Substitutions in a nanobody against a putative polyhydroxyalkanoate system protein

The target is a putative polyhydroxyalkanoate system protein from Oxalobacteraceae.

Target sequence, possibly a single domain: MADISITQQHSLSPDAARSAAQKVADKLAGEYGLHCKWEGNVLRFDRSGVEGSLALHERQAALRIKLGFLMSAFASTIEQKVAESMRKVFTGP

Starting nanobody, numbered sequentially rather than by an antibody scheme: QLQLVESGGGLVQAGGSMRLSCAASRNINYDIMGWHRQAPGKQRELVAKIFADLTHYADSVKGRFTISRDNTKNTVYLQMNSLKVEDTAVYYCAASVSLDDPPYWGQGTQVTVSS

In silico complex, binder last:
Amino acid sequence: MADISITQQHSLSPDAARSAAQKVADKLAGEYGLHCKWEGNVLRFDRSGVEGSLALHERQAALRIKLGFLMSAFASTIEQKVAESMRKVFTGP
Amino acid sequence: QLQLVESGGGLVQAGGSMRLSCAASRNINYDIMGWHRQAPGKQRELVAKIFADLTHYADSVKGRFTISRDNTKNTVYLQMNSLKVEDTAVYYCAASVSLDDPPYWGQGTQVTVSS
């Protein structure tokens, strides 16, 4: 079992931040077969062996991912890829 | 329900290279695919696994082996370089589709590395 926590600073408007999170969610759903659902300002996602959330705050986005046993071997790679994706999407070019 | 067929094994000299293939009977895009090996008198051990674009390797093969996949052919590959006598084993392809189910296994392919 592994936990991943990433905090990404941003200066996006609420609407822009939500659009950025949606782009991350669409990529995760397509690439990894995740189910995604908004609950307020929190985007929740899951599949067998993966559970997580992306919480939108005024100046930051907070990502938490819990990996089950079968997925935990990928933890460091997942953390690297997700951190880069969040940086690109929330801070832009 | 899911059938896995390995191919590509055989005899190779130490320092050589070999590529194993594992053909799946259905789409494996969201399955955790892997290669395991079992040397005589030893327990089966993980060699590498892949899920989507994510990979993981045993320390003993890191830098020498590369796992990859071709989703259009439902096939997973193991490229083995800089082979050592210690790499001699039967190599098995495995698919893990659910935490609650045992993995699906292929029949295995023999890899023999001679000095």

All structures and binding outcomes here are computed, not measured.

1. Problem: What does V97P in the nanobody's CDR3 do? Solution: It is predicted to stabilize the complex, and the variant becomes the incumbent, the design that later rounds build on. V97 has no lasting contact, whereas the P97 backbone hydrogen-bonds to target R47. Binder L99 shifts from target L70 to M71, and binder D100 gains a hydrogen bond to target S48. Proline's rigid ring may favor this loop shape.

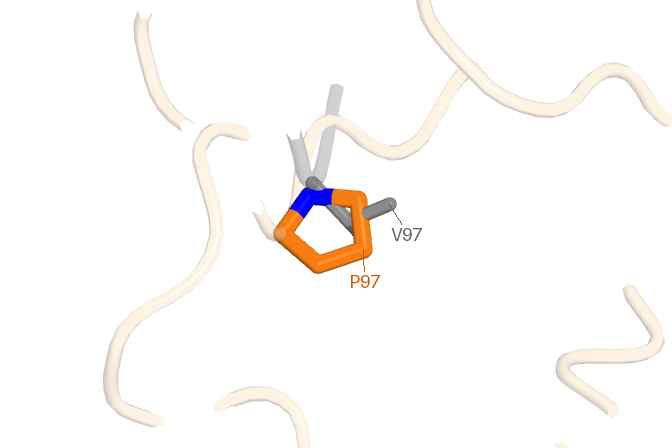
V97P is shown with the old side chain gray and the new one orange; target residues, blue in other close-ups, are too distant to appear. Each close-up shows one of several predicted models, with close polar atoms joined by dashes; the text follows the consensus of the predictions, so the two can differ.

2. Problem: How do K49R and D53E in CDR2 fare with S98I in CDR3? Solution: The variant is expected to be a much weaker binder and is dropped. In the incumbent, K49 hydrogen-bonds to the target L70 backbone, D53 forms a salt bridge with target K81, and S98 hydrogen-bonds to target S48. Longer charged side chains may fit badly, and isoleucine lacks serine's hydroxyl, but the new complex cannot be modelled reliably enough to tell.

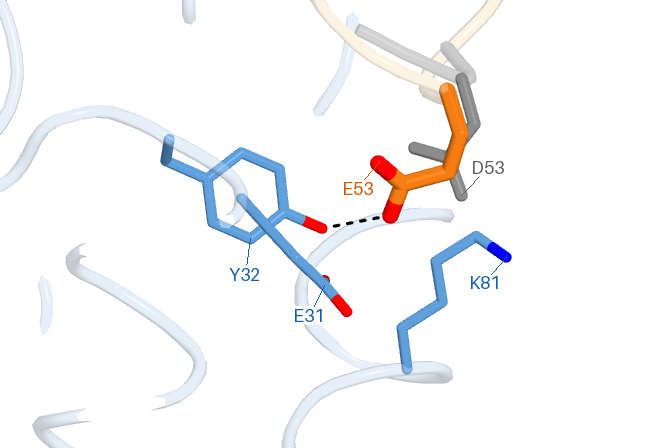
D53E is shown with target E31, Y32 and K81.

3. Problem: What follows from Y30H in CDR1 with L99M and D100N in CDR3? Solution: This is a poorer predicted binder, so the incumbent stays. H30 lacks tyrosine's hydrogen bond to the target G30 backbone and its packing against target Y32. M99 leaves target R47 and M71 for neighbors including F69 and L70, while N100 loses hydrogen bonds to target S48 and G49. Any of these changes could contribute.

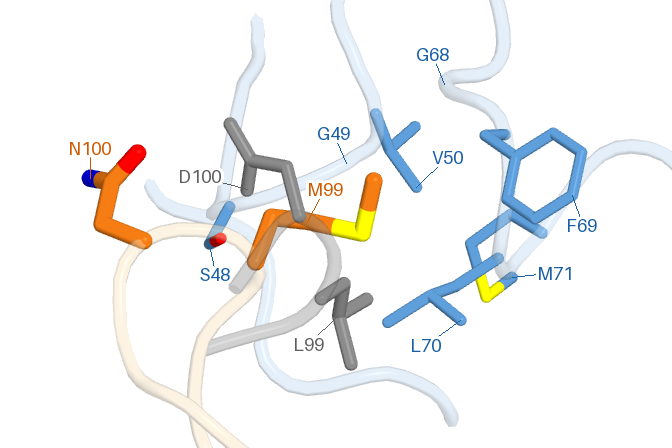
L99M and D100N appear with target residues including S48, G49, F69 and L70.

4. Problem: What happens with Y30N and L99I? Solution: The pair is predicted to destabilize the complex greatly and is discarded. No trustworthy model of the complex emerges. Asparagine may be too small to replace tyrosine against target Y32 and G33, and isoleucine's earlier branch may not suit leucine's place beside target R47 and M71.

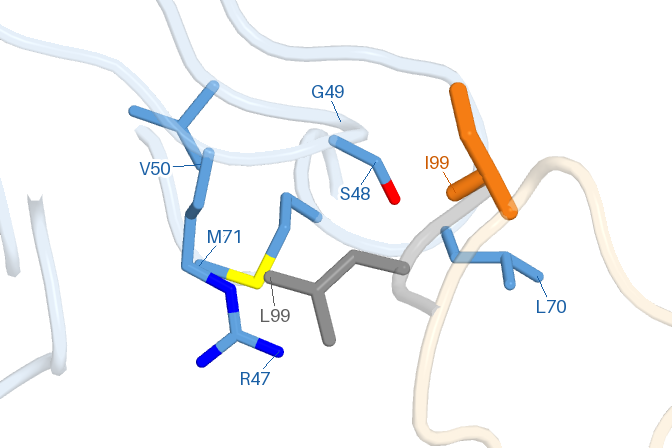
L99I, laid onto the incumbent's pose, is shown with target R47, S48, L70 and M71.

5. Problem: How does S98D alone in CDR3 compare? Solution: Predicted binding is about unchanged, and serine stays. Aspartate only grazes target S48 and L70, and the hydrogen bonds from binder positions 98 and 100 to S48 disappear, suggesting that they are dispensable.

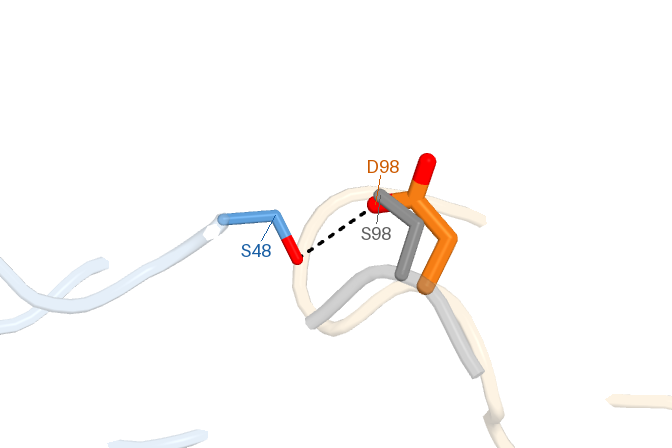
S98D is shown beside target S48.

6. Problem: What do L54Y and T55I in CDR2 do? Solution: They give a poorer predicted binder and are not kept. Y54 retains leucine's contacts with target F74, T77, I78 and K81 and adds Y32, while binder position 55 merely brushes target F74 either way. These contacts do not explain the decline.

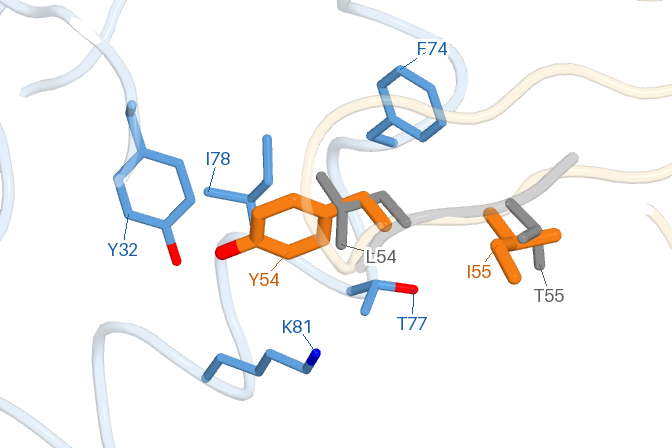
L54Y and T55I appear with target Y32, F74, T77, I78 and K81.

7. Problem: How does A52V in CDR2 fare with P97L and S98D? Solution: A weaker binder is expected, and the incumbent stands. V52 still lies against target Y32, L97 keeps the backbone hydrogen bond to target R47, and D98 bonds to target S48. However, binder L99 returns from target M71 to L70, and binder D100 loses its bond to S48. Removing proline may undo the loop arrangement of round 1, though that substitution is not isolated here.

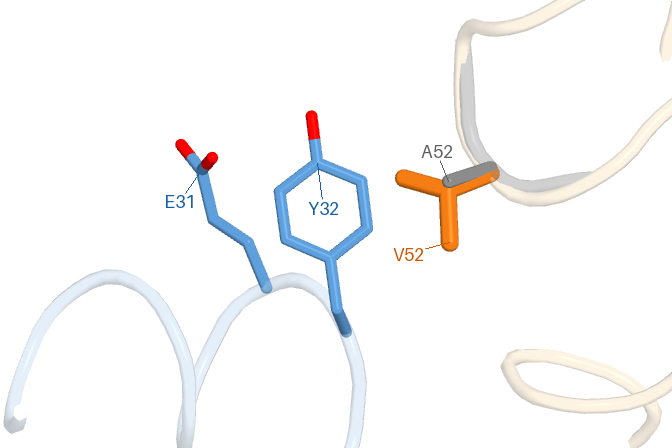
A52V is shown with target E31 and Y32.

8. Problem: What comes of N29R and I32L in CDR1? Solution: The variant is expected to be a stronger binder and becomes the incumbent. N29 has no stable contact, but the longer arginine hydrogen-bonds to the target G30 backbone. Binder L32 keeps target L70 and exchanges M71 for F74, another hydrophobic partner. Either substitution, or both, could supply the gain.

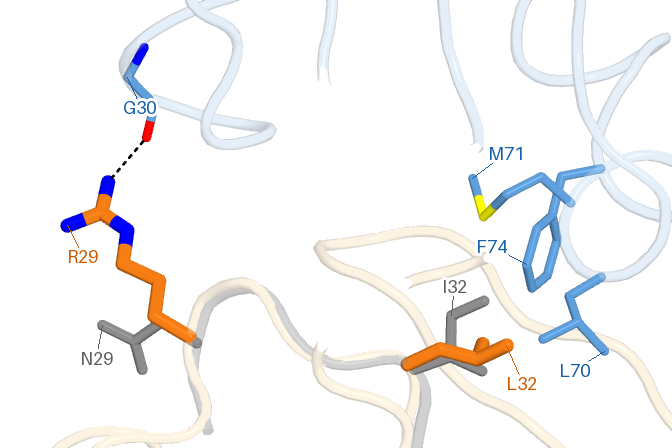
I32L and N29R appear with target G30, L70, M71 and F74.

9. Problem: What is the effect of D53I in CDR2 with L99V in CDR3? Solution: The result is a far poorer predicted binder and is set aside. I53 touches target K81 but cannot form aspartate's salt bridge. The shorter V99 sits against target S48, G49 and L70 rather than R47 and M71, and binder P97 and D100 lose their bonds to target R47 and S48. Lost charge pairing and a shifted loop are both plausible causes.

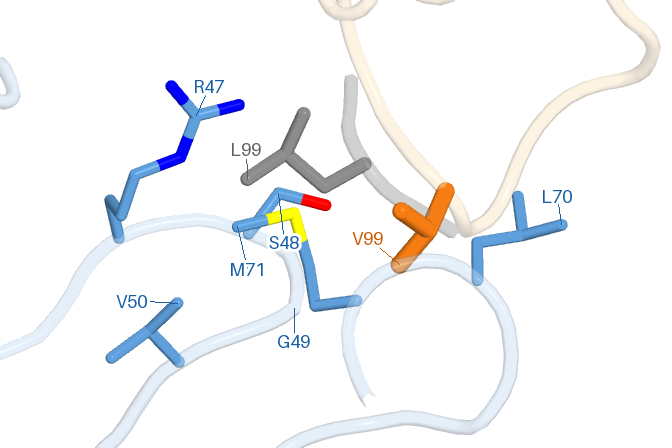
L99V is shown with target residues including R47, S48, L70 and M71.

10. Problem: What does L99Y do by itself? Solution: It is predicted to destabilize the complex, so leucine stays. Tyrosine hydrogen-bonds to target R47 and spreads across S48, G49 and V50. Meanwhile, binder Y30, F51 and D100 lose contacts with target E31, R47 and G49, respectively. The larger ring may gain its contacts at the expense of other residues.

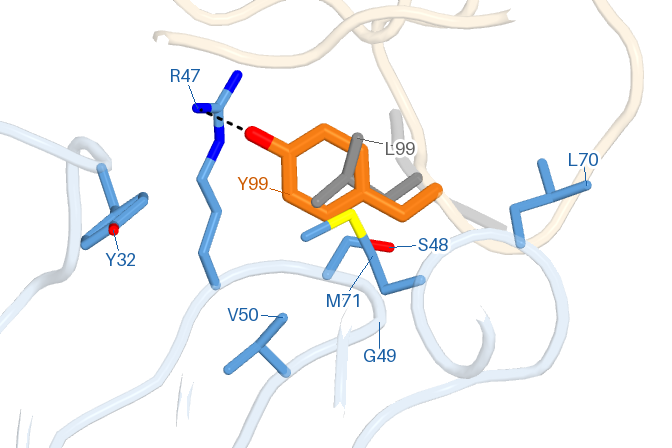
L99Y appears with target residues including R47, S48, G49, V50 and M71.

11. Problem: How does F51R in CDR2 fare? Solution: A much weaker binder is expected, and the incumbent remains. Phenylalanine nestles among target Y32, R47, M71 and F74. Arginine keeps only the M71 packing and, despite bonding to the target S48 backbone, brings a positive charge near target R47. The backbone bonds from binder Y30 and P97 to R47 also vanish. Charge repulsion in a largely hydrophobic site is a likely cause.

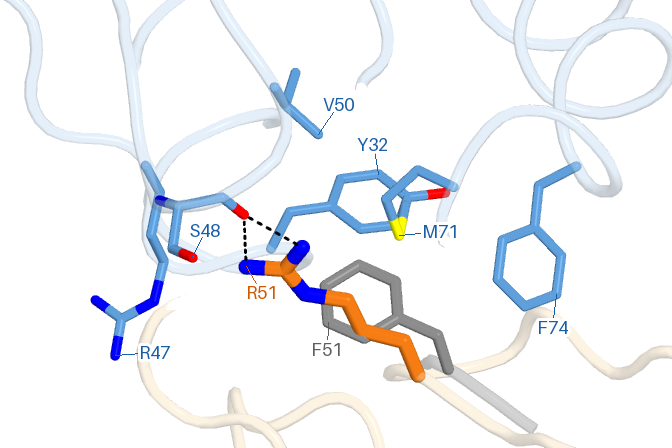
F51R is shown with target residues including Y32, R47, M71 and F74.

12. Problem: What happens with H56L in CDR2? Solution: The predicted stability of the complex is about the same, and histidine is retained. Both side chains rest against target A73 and F74, so histidine's polar ring seems unnecessary for this contact.

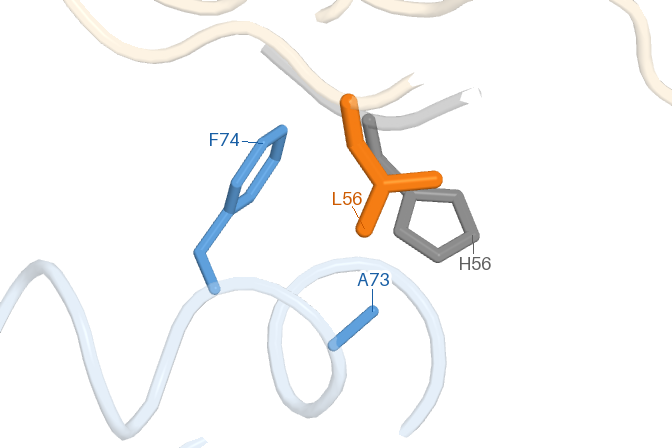
H56L appears beside target A73 and F74.

13. Problem: What does S98D do in the present incumbent? Solution: It makes a better predicted binder and is carried forward. Aspartate gives up serine's hydrogen bond to target S48, and binder D100 loses its bonds to target S48 and G49. Binder L99 leaves target R47 to pack against S48 and bond to it through the backbone, while binder L54 gains target Y32. This rearrangement may outweigh the losses. The contrast with round 5 suggests that the effect depends on the CDR1 substitutions adopted since.

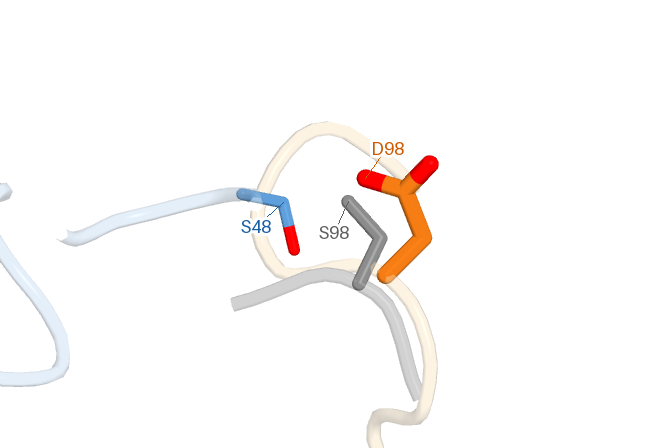
S98D is shown next to target S48.

14. Problem: What follows from F51L in CDR2 with D101G in CDR3? Solution: The variant is a comparable predicted binder and is not adopted. L51 keeps target M71 but loses Y32, R47 and F74. G101 skims target L70, where aspartate has no lasting contact. Unlike arginine, an uncharged hydrophobic residue seems tolerable at position 51, unless glycine is masking a cost.

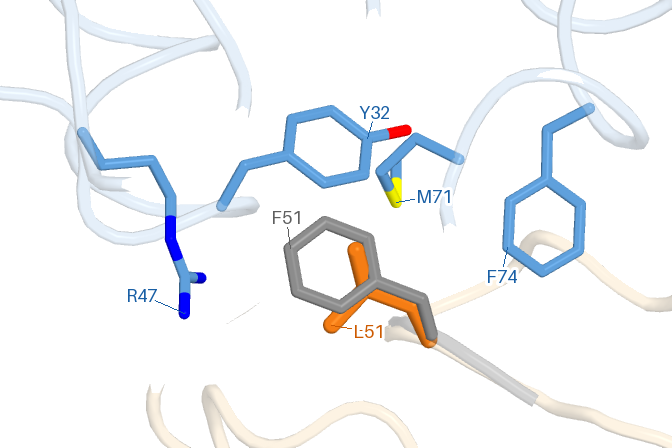
F51L appears with target Y32, R47, M71 and F74.

15. Problem: How does D101G fare alone? Solution: It is predicted to leave the complex about as stable, so the incumbent stays. Glycine again only brushes target L70, while packing against target S48 and G49 passes from binder L99 to D100. Together with round 14, this suggests that F51L is also roughly neutral.

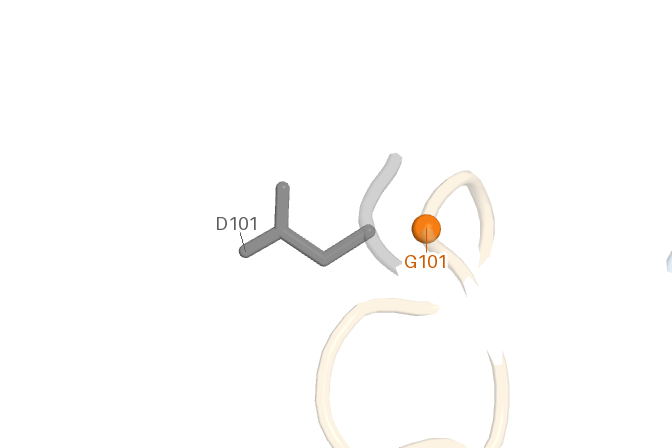
D101G is shown with no target residue near enough to draw.

16. Problem: What comes of D31V in CDR1 with F51L and T55F in CDR2? Solution: Together they are predicted to stabilize the complex, and all three are kept. Position 31 has no persistent contact before or after, and position 55 still only grazes target F74. L51 holds target M71 and F74 but loses Y32 and R47. Binder L32 also loses target L70, and binder P97 its bond to target R47. The contacts do not account for the gain, and no single substitution can be credited.

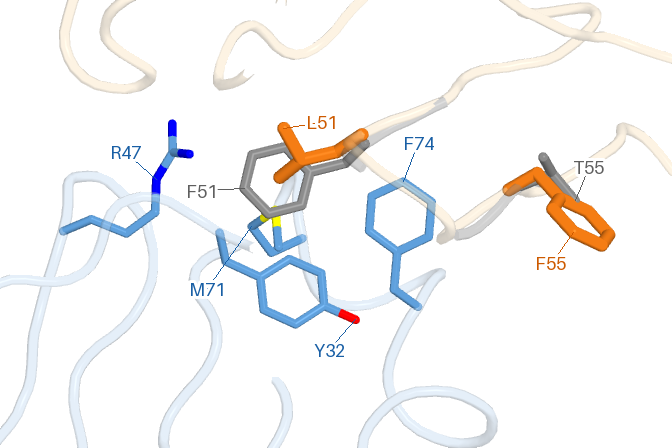
F51L and T55F appear with target Y32, R47, M71 and F74.

The best design overall carries N29R, D31V, I32L, F51L, T55F, V97P and S98D, and is expected to be a far stronger binder than the starting nanobody.

Final sequence: QLQLVESGGGLVQAGGSMRLSCAASRNIRYVLMGWHRQAPGKQRELVAKILADLFHYADSVKGRFTISRDNTKNTVYLQMNSLKVEDTAVYYCAASPDLDDPPYWGQGTQVTVSS

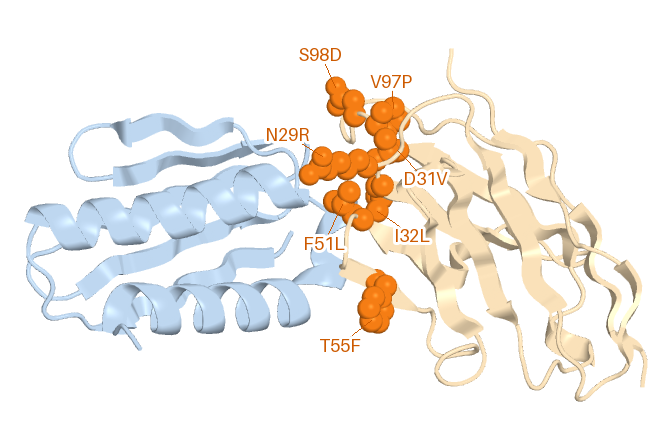
The whole final complex is shown with the target pale blue, the binder pale orange and the side chains that differ from the start as orange spheres.

Against this target, the predictions favor hydrophobic cover for the helical patch of L70, M71, F74 and I78. Binder leucines at 32, 51, 54 and 99 provide it, with phenylalanine also acceptable at 51 and either histidine or leucine at 56. Polar contacts surround that patch: binder R29 and Y30 bond to the target G30 backbone, binder K49 bonds to the target L70 backbone, and binder D53 pairs with target K81 and bonds to Y32. The binder's aromatic Y30 and small A52 also lie against target Y32. In CDR3, the predictions favor proline at 97 and, alongside R29 and L32, aspartate at 98.

They most clearly disfavor arginine at binder position 51, close to target R47, and tyrosine at 99 also fares worse on its own. Replacing binder Y30, K49, A52, D53 or L54, or putting other hydrophobic residues at 99, looks risky too, although that evidence comes only from combined substitutions.